# Varying a minibinder against a 2'-5' RNA ligase family protein

The target was a 2'-5' RNA ligase family protein from Nocardioidaceae: MSGSHAPRIVTGSTTVPQVDSAPVPAAASNLPMTGIIVPVREAETLVRARMLQVTPELLPQDRSLVAHITLLAPFHPESDVDDAIVEHLAGFFAEVTPFGFELTELCEFPRGITYLAPEPASTFRRLTAELHRQFPEFPPYGGEFDDIVPHLTVPLTPGETTDDLRTALGSMLPIHAFAREALLVHAEEGATHVIATFPFGTTAA

The starting design was a helical minibinder of 73 residues: SKPMELYVKVLKQSYQALVNDESDEKIRALLDELYDIQEDNLHELAIYLAQHPEEMALFFEVFALAFERFEDQ

Backbone model:
């Protein structure tokens, strides 16, 4: 049941209660929605195997990847996405230089959503901040959080703890990855799909 | 299955090409083939690697070597 593209984020140190390892993160409760994401091919088999067990209803109907880092969600409802919005995003991402990063550490948001943290996080934060500046009606995470925390969600399987997952990941970390494109996606149970694809770095210097 | 047998074969070839310092053109072609098989077989490959820890370890090692080789590009 549970998948999250727009996590609830609490800045600060607290012990996460063991109550909500269960199925629906906040992002799943916010469906349907659209979002702007960076697909991460290098983490795909890890994330997809786990989604097949936990939230198969959120898997795309096309051949799109599910391992991703969200840049901005929620965004315009799909019915409002027109050629002008798509052209705006295409122009934005054409000026982004493709970049390498590493998924270094398994972390947990306070409600029990587990994720891999990218390093450096600053490039993802800058992309989110600039997208929000250009689309001020769509604050990151719907305005529920003060901080931008770039992340790649890795769902726990039933009965698994965060420490179990950390141990299972073990020597597979860090995962080395490239950010080469962004996608505009519509997320809905049974109807998740890609609306548009935006390759990075298509503007010549 | 035939796609997974091919994937493992190409994965091992990719590893050998990387450790033997073969040409960029050959290594990119092998990596492109791995991505092609992955995109055609997303669910099956995810299940296969989860069930085969040695191939999963090789998978991450190949992409770590590729990253190191091509990170400036």
């Amino acid at each position: 049941m549970s998948g999250s593209h727009a996590p609830r984020i609490v800045t600060g140190s607290t012990t996460v209660p063991q109550v909500d390892s269960a199925p629906v993160p906040a992002a799943a409760s916010n469906l349907p929605m659209t979002g702007i994401i960076v697909p991460v091919r290098e983490a795909e088999t890890l994330v997809r195997a786990r989604m097949l067990q936990v939230t198969p209803e959120l898997l795309p109907q096309d051949r799109s990847l599910v391992a991703h880092i969200t840049l901005l969600a929620p965004f315009h409802p799909e019915s409002d996405v027109d050629d002008a919005i798509v052209e705006h995003l295409a122009g934005f991402f054409a000026e982004v230089t493709p970049f390498g990063f590493e998924l270094t550490e398994l972390c947990e948001f306070p409600r029990g959503i587990t994720y891999l943290a990218p390093e450096p996080a600053s490039t993802f934060r800058r992309l989110t901040a600039e997208l929000h500046r250009q689309f001020p009606e769509f604050p990151p995470y719907g305005g529920e959080f003060d901080d931008i925390v770039p992340h790649l969600t890795v769902p726990l399987t039933p009965g698994e703890t965060t420490d179990d997952l950390r141990t299972a990941l073990g020597s597979m970390l860090p995962i080395h990855a490239f950010a080469r494109e962004a996608l505009l996606v519509h997320a809905e149970e049974g109807a998740t799909h890609v609306i548009a694809t935006f390759p990075f770095g298509t503007t010549a210097a | 299955s035939k796609p997974m047998e091919l994937y493992v074969k190409v994965l091992k070839q990719s590893y050998q090409a990387l450790v033997n310092d073969e040409s960029d053109e050959k290594i990119r072609a092998l990596l492109d083939e791995l991505y092609d098989i992955q995109e055609d077989n997303l669910h099956e490959l995810a299940i296969y690697l989860a069930q085969h820890p040695e191939e999963m370890a090789l998978f991450f090692e190949v992409f770590a070597l590729a990253f190191e080789r091509f990170e400036d590009q």

The site combined a target helix, running through R41, E42, T45, R48 and L52, with a loop carrying R63 and a patch of strands around H176 and F178. The binder's second and third helices lay against the helix and loop, while its fourth reached the strands and nearby target M172.

All structures and binding effects described here were predicted computationally, and none was measured. Each mutant was made from the current lead, and its mutations were carried forward only if predicted binding improved.

## 1. Y35R and F70V

Combining Y35R with F70V gave a predicted loss. On the binder's second helix, Y35 had rested against target R41, while F70 on the fourth only grazed target F178. An arginine facing R41 could be repelled, but the mutant could not be placed reliably on the target, and neither mutation was tested alone.

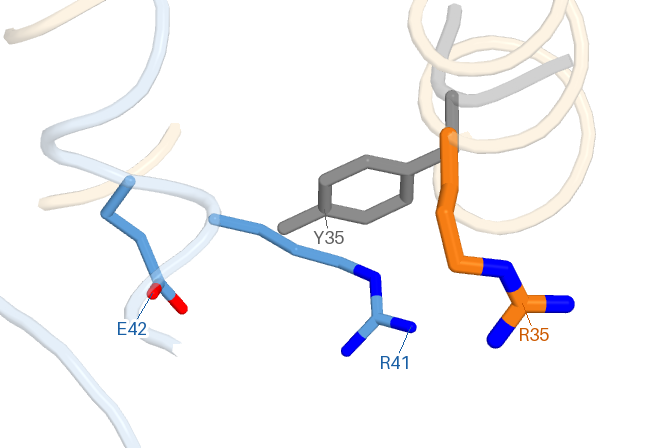
Y35R beside target R41 and E42, with the old side chain in gray, the new one in orange and target residues in blue. Dashes in these pictures mark polar contacts in a single prediction; some don't hold up in repeat predictions, and the text doesn't count them.

## 2. Q38N

Q38N was predicted to diminish binding sharply. The second-helix glutamine had only brushed target R41, E44 and L65, yet shortening it by one methylene left no dependable model of the complex. Such light contacts did not explain so large an effect, although the amide's reach may have mattered.

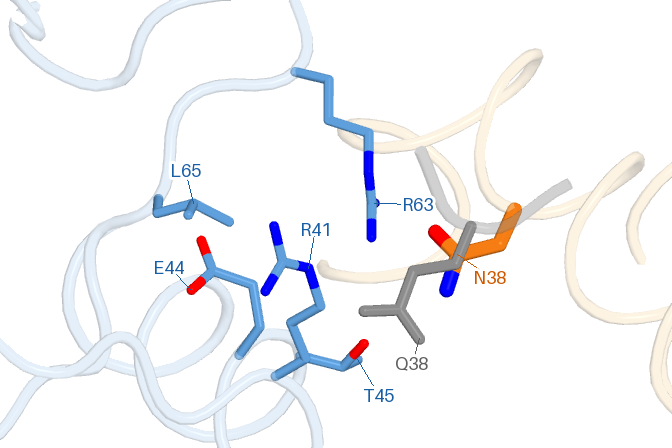
Q38N among target R41, E44, T45, R63 and L65.

## 3. A64K

A64K brought a large predicted gain and became the current lead. Both alanine and lysine lay against target H176 from the fourth helix. Elsewhere, binder F59 picked up target E42, and binder F67 lost target A177. Lysine's longer chain may have covered the histidine better or helped settle the helix, though no new salt bridge appeared.

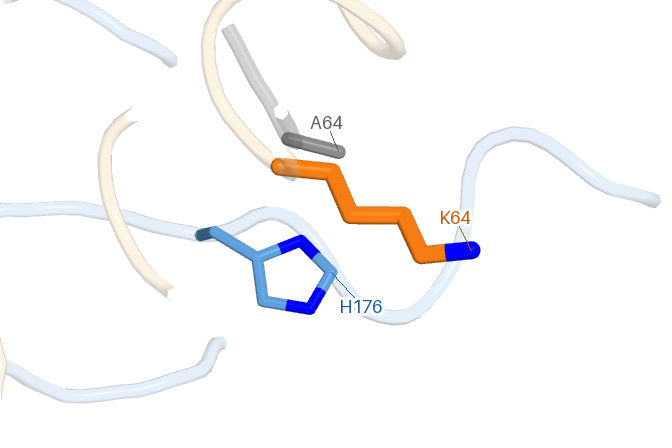
A64K next to target H176.

## 4. Q38R and H43F

With Q38R and H43F, predicted affinity fell steeply. In the current lead, binder Q38 hydrogen-bonded to the backbone of target R41. Third-helix H43 hydrogen-bonded to target R48 and also touched target L52 and L59. Phenylalanine cannot make that bond, and arginine adds bulk and positive charge near R41. Either could explain why no convincing complex emerged.

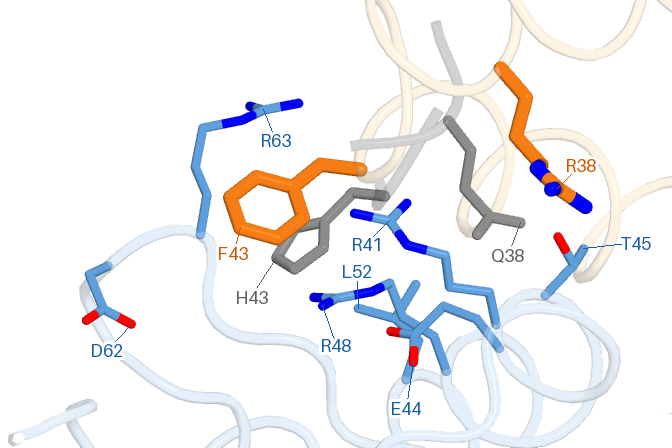
H43F and Q38R with target R41, E44, T45, R48, L52, D62 and R63.

## 5. L49Y

The L49Y mutant was expected to be a weaker binder. Tyrosine kept this third-helix position against target T45, and contacts formed elsewhere, including binder A50 with target A49. However, binder Q38 and L42 lost target E44, and binder H43 lost target L52. Making room for the ring may have disturbed the fit along the target helix.

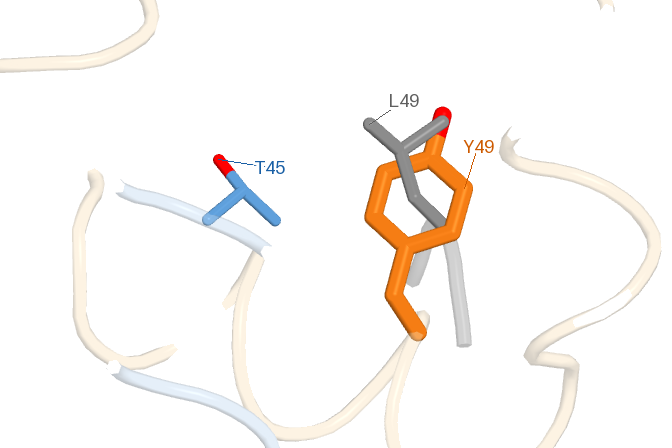
L49Y beside target T45.

## 6. D40N

D40N was expected to hurt binding. The second-helix aspartate had formed a salt bridge with target R63, which asparagine replaced with a hydrogen bond. Since the two side chains are nearly the same size and shape, the comparison suggested that the negative charge itself was useful opposite this loop.

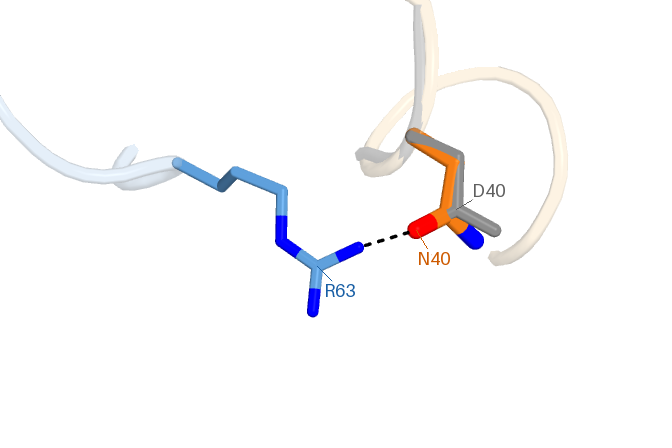
D40N opposite target R63.

## 7. A46Q and F63W

A46Q together with F63W produced a large predicted loss. Binder A46, on the third helix, had nestled against target T45, R48 and A49, while fourth-helix F63 leaned on target E42. Alanine lets helices approach closely, so glutamine may have wedged them apart. Tryptophan added bulk too, and with no trustworthy arrangement to inspect, the cause stayed open.

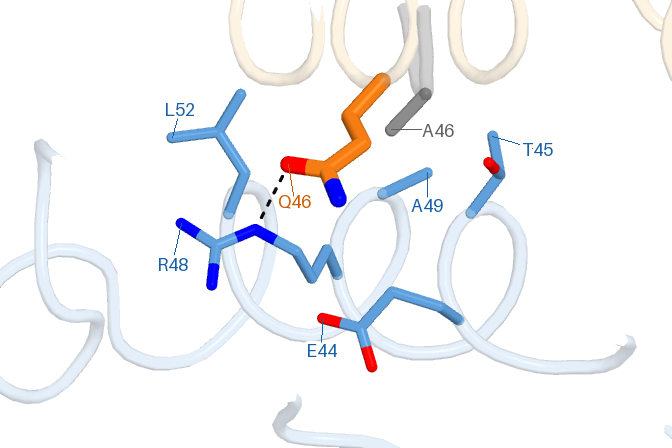
A46Q among target E44, T45, R48, A49 and L52.

## 8. L42S and A46E

Predicted affinity fell far below that of the current lead with L42S and A46E. Third-helix L42 had lain against target E44, R48 and R63, whose charged tips sit on carbon chains that a leucine can cover. Serine offers little such surface, and glutamate may have crowded the space that binder A46 had filled. The mutant's placement was too uncertain to check either idea.

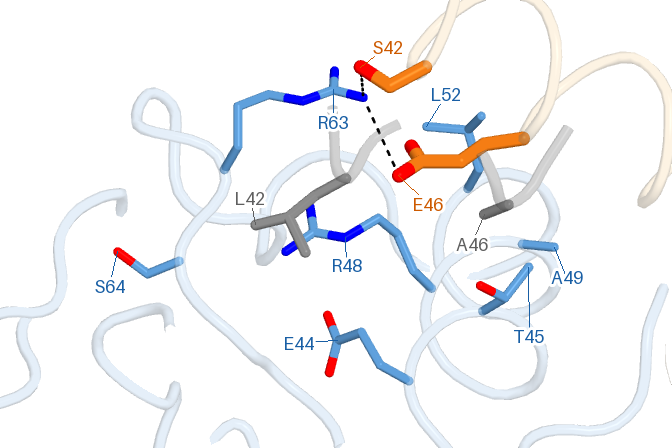
A46E and L42S with target E44, T45, R48, A49, L52, R63 and S64.

## 9. Y35D and F67N

Y35D and F67N were predicted to diminish binding. Binder D35 made a salt bridge with target R41, but binder E39 lost its own bridge to that residue, and binder Q38 lost its backbone hydrogen bond. Fourth-helix F67 had spread over target G100, F101, E102, H176 and F178. Asparagine kept only F178 and added a hydrogen bond to target E42. The new polar contacts apparently did not repay what was lost.

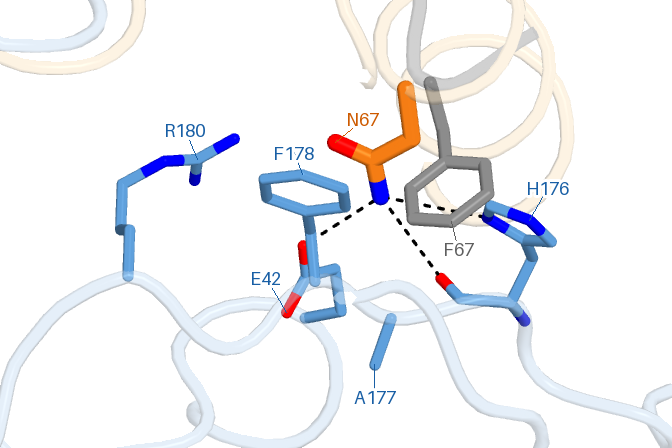
F67N near target E42, H176, A177, F178 and R180, with the old binder laid onto the new pose.

## 10. F63R

On its own, F63R led to a large predicted loss. Arginine might seem a natural partner for target E42, yet it scarcely reached the residue on which phenylalanine had rested. The binder shifted, its Y35 and Q38 losing their hold on target R41 while its K64 found the backbone of target S171. A long, charged side chain seemed to fit poorly here.

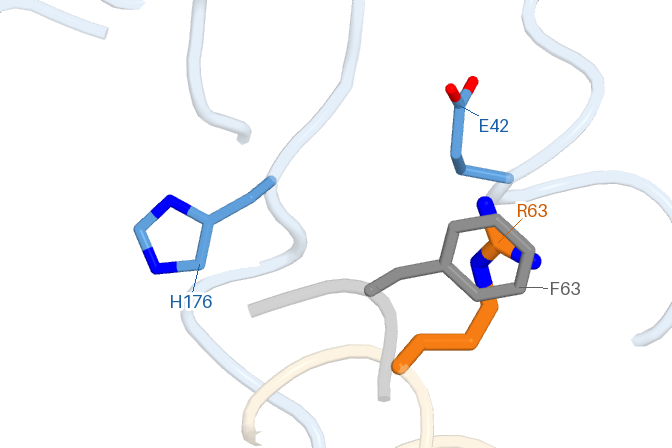
Binder mutation F63R near target E42 and H176.

## 11. Y35A and F63A

The mutant carrying Y35A and F63A was expected to be a much weaker binder. Binder Y35 had lain on target R41 and hydrogen-bonded to target E42 and R180, while binder F63 also met E42. Neither alanine kept a lasting contact, and the binder moved, losing the bonds from its Q38 and E39 to R41. Trimming both rings probably left too little support at this end of the target helix.

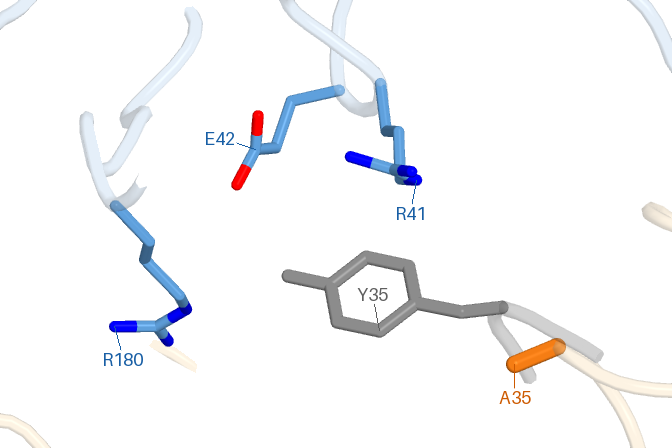
Y35A beside target R41, E42 and R180.

## 12. Q38S and F67S

Q38S with F67S was expected to hurt binding badly. No reliable bound structure emerged. Serine was probably too short to reproduce the bond from binder Q38 to the target R41 backbone, and too small to cover the strands as binder F67 had. Their separate contributions could not be told apart.

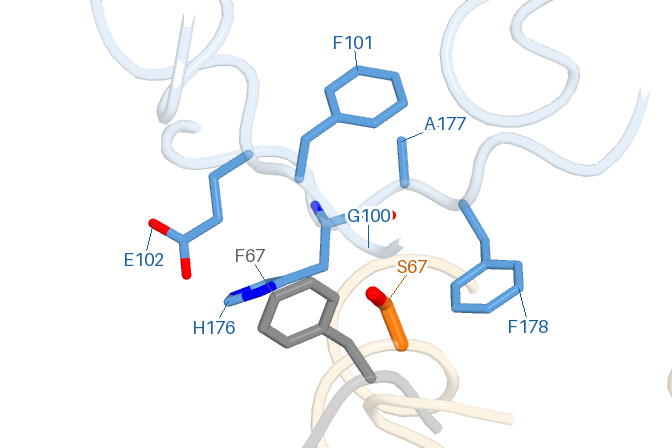
F67S with target G100, F101, E102, H176, A177 and F178.

## 13. F59L and F67L

A large predicted loss followed F59L and F67L. On the fourth helix, F59 had touched target E42 and F67 had covered the strand patch. Leucine kept both positions hydrophobic, yet the binder's placement became uncertain. That suggested a need for the size or flat face of a ring in at least one of them.

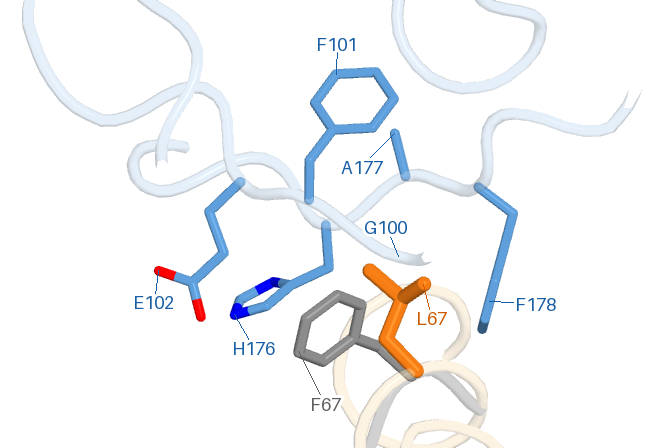
F67L near target G100, F101, E102, H176, A177 and F178, with the mutant laid onto the earlier design's pose.

## 14. F60G and K64T

F60G and K64T were predicted to diminish binding greatly. Binder F60 had made hydrophobic contact with target M172 and I175, and binder K64 had lain along target H176. Glycine removes the side chain and tends to destabilize helices, while threonine lacks lisine's reach. Any of these effects may have left the mutant without a well-defined position.

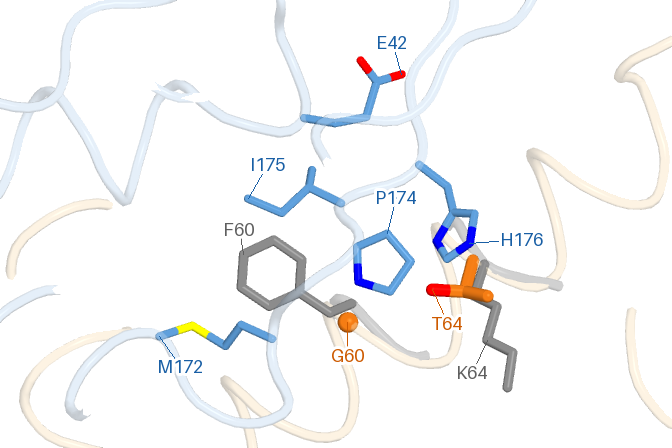
F60G and K64T near target E42, M172, P174, I175 and H176, with the mutant laid onto the earlier design's pose.

## 15. Y35F and L45A

Predicted affinity rose with Y35F and L45A, and both joined A64K in the current lead. Binder F35 gave up tyrosine's hydrogen bonds but rested on target R41 and E42, so the hydroxyl appeared dispensable. Third-helix A45 only skimmed target T45, which binder Q38 now touched, and binder E39 and L42 reached target L65. The smaller residue may have let its neighbors settle closer, though neither mutation could be credited alone.

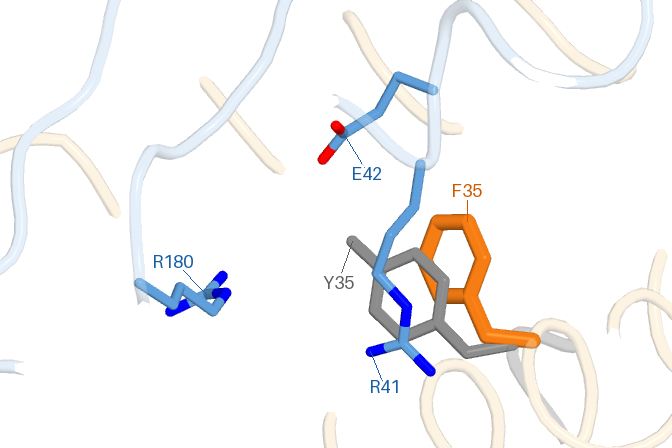
Y35F beside target R41, E42 and R180.

## 16. Y7V

Y7V left predicted affinity essentially unchanged and was not kept. The first-helix tyrosine had only grazed target T45, and valine made no consistent contact. Some contacts changed elsewhere, including loss of the bond from binder Q38 to the target R41 backbone, so that bond alone was unlikely to explain the glutamine's value.

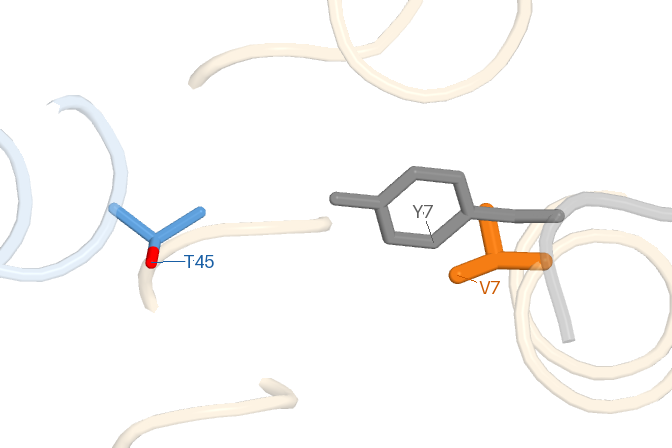
Y7V near target T45.

## 17. M56Q and F63N

M56Q and F63N were predicted to boost binding, and this mutant became the current lead. Both fourth-helix positions kept their partners, Q56 against target M172 and N63 against target E42. Binder E39 switched its salt bridge from target R41 to target R63. A compact amide may suit a glutamate neighbor better than a hydrophobic ring does, but the contacts did not show which mutation helped.

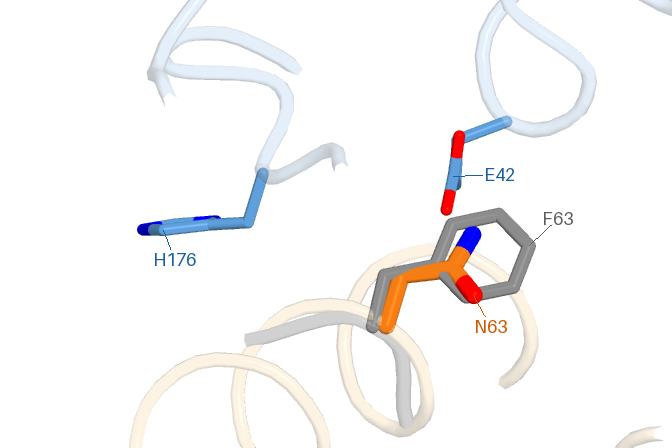
F63N beside target E42 and H176.

## 18. I47F and N63T

I47F with N63T made no appreciable difference to predicted binding, so the current lead stayed. Third-helix I47 had touched target L52, whereas phenylalanine found no stable partner. Binder T63 met target E42 as asparagine had. Unless the effects cancelled, the isoleucine contact was expendable and another small polar residue served at position 63.

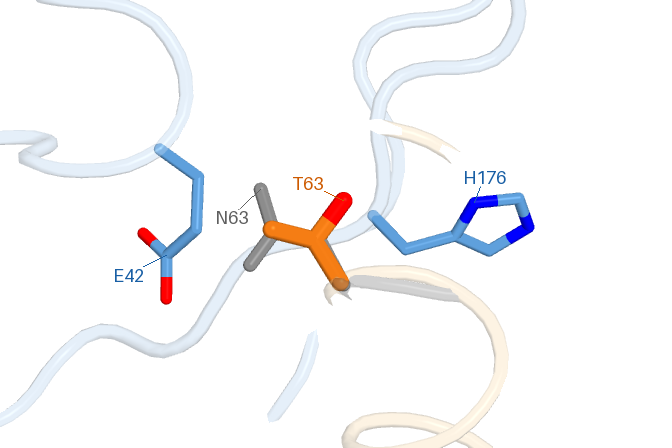
N63T beside target E42 and H176.

## The resulting design

The best design overall came from mutant 17 and carried Y35F, L45A, M56Q, F63N and A64K. It had a confidently modelled interface and was expected to be a much stronger binder than the start.

Its sequence was: SKPMELYVKVLKQSYQALVNDESDEKIRALLDELFDIQEDNLHEAAIYLAQHPEEQALFFEVNKLAFERFEDQ

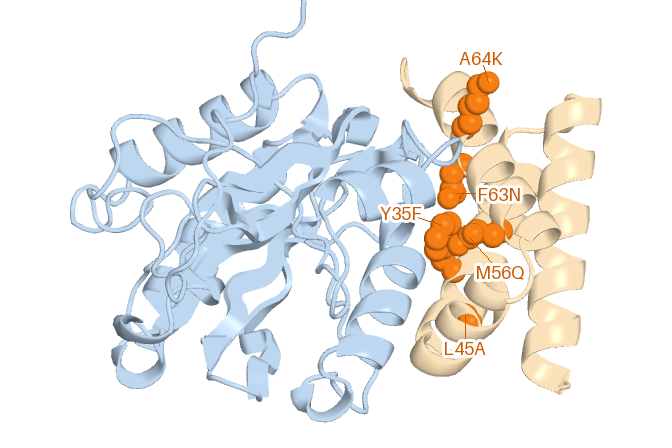
The final complex, with the target in pale blue, the binder in pale orange and side chains that differ from the start as orange spheres.

## What this target wants from a binder

Along the target helix and loop, the predictions favored an aromatic ring at binder position 35 against target R41 and E42, glutamine at 38, and a negative charge at 40 facing target R63. They also favored keeping binder L42, the hydrogen-bonding H43 and the small A46 around target R48, though the evidence for those three and for position 35 came from paired mutations.

On the binder's fourth helix, they favored phenylalanine at 67 over the strands, phenylalanine at 60 against target M172 and I175, and lysine at 64 beside target H176. Only the lysine's benefit was isolated. Binder position 63 did well with a compact, neutral polar side chain that still touched target E42.

The predictions argued most directly against shortening binder Q38, neutralizing binder D40, or placing tyrosine at 49 or arginine at 63. Paired mutations also cautioned against enlarging binder A46 and removing the rings at 35, 59, 60 or 67. Even on this highly charged site, preserving the fit appeared to matter more than adding an opposite charge.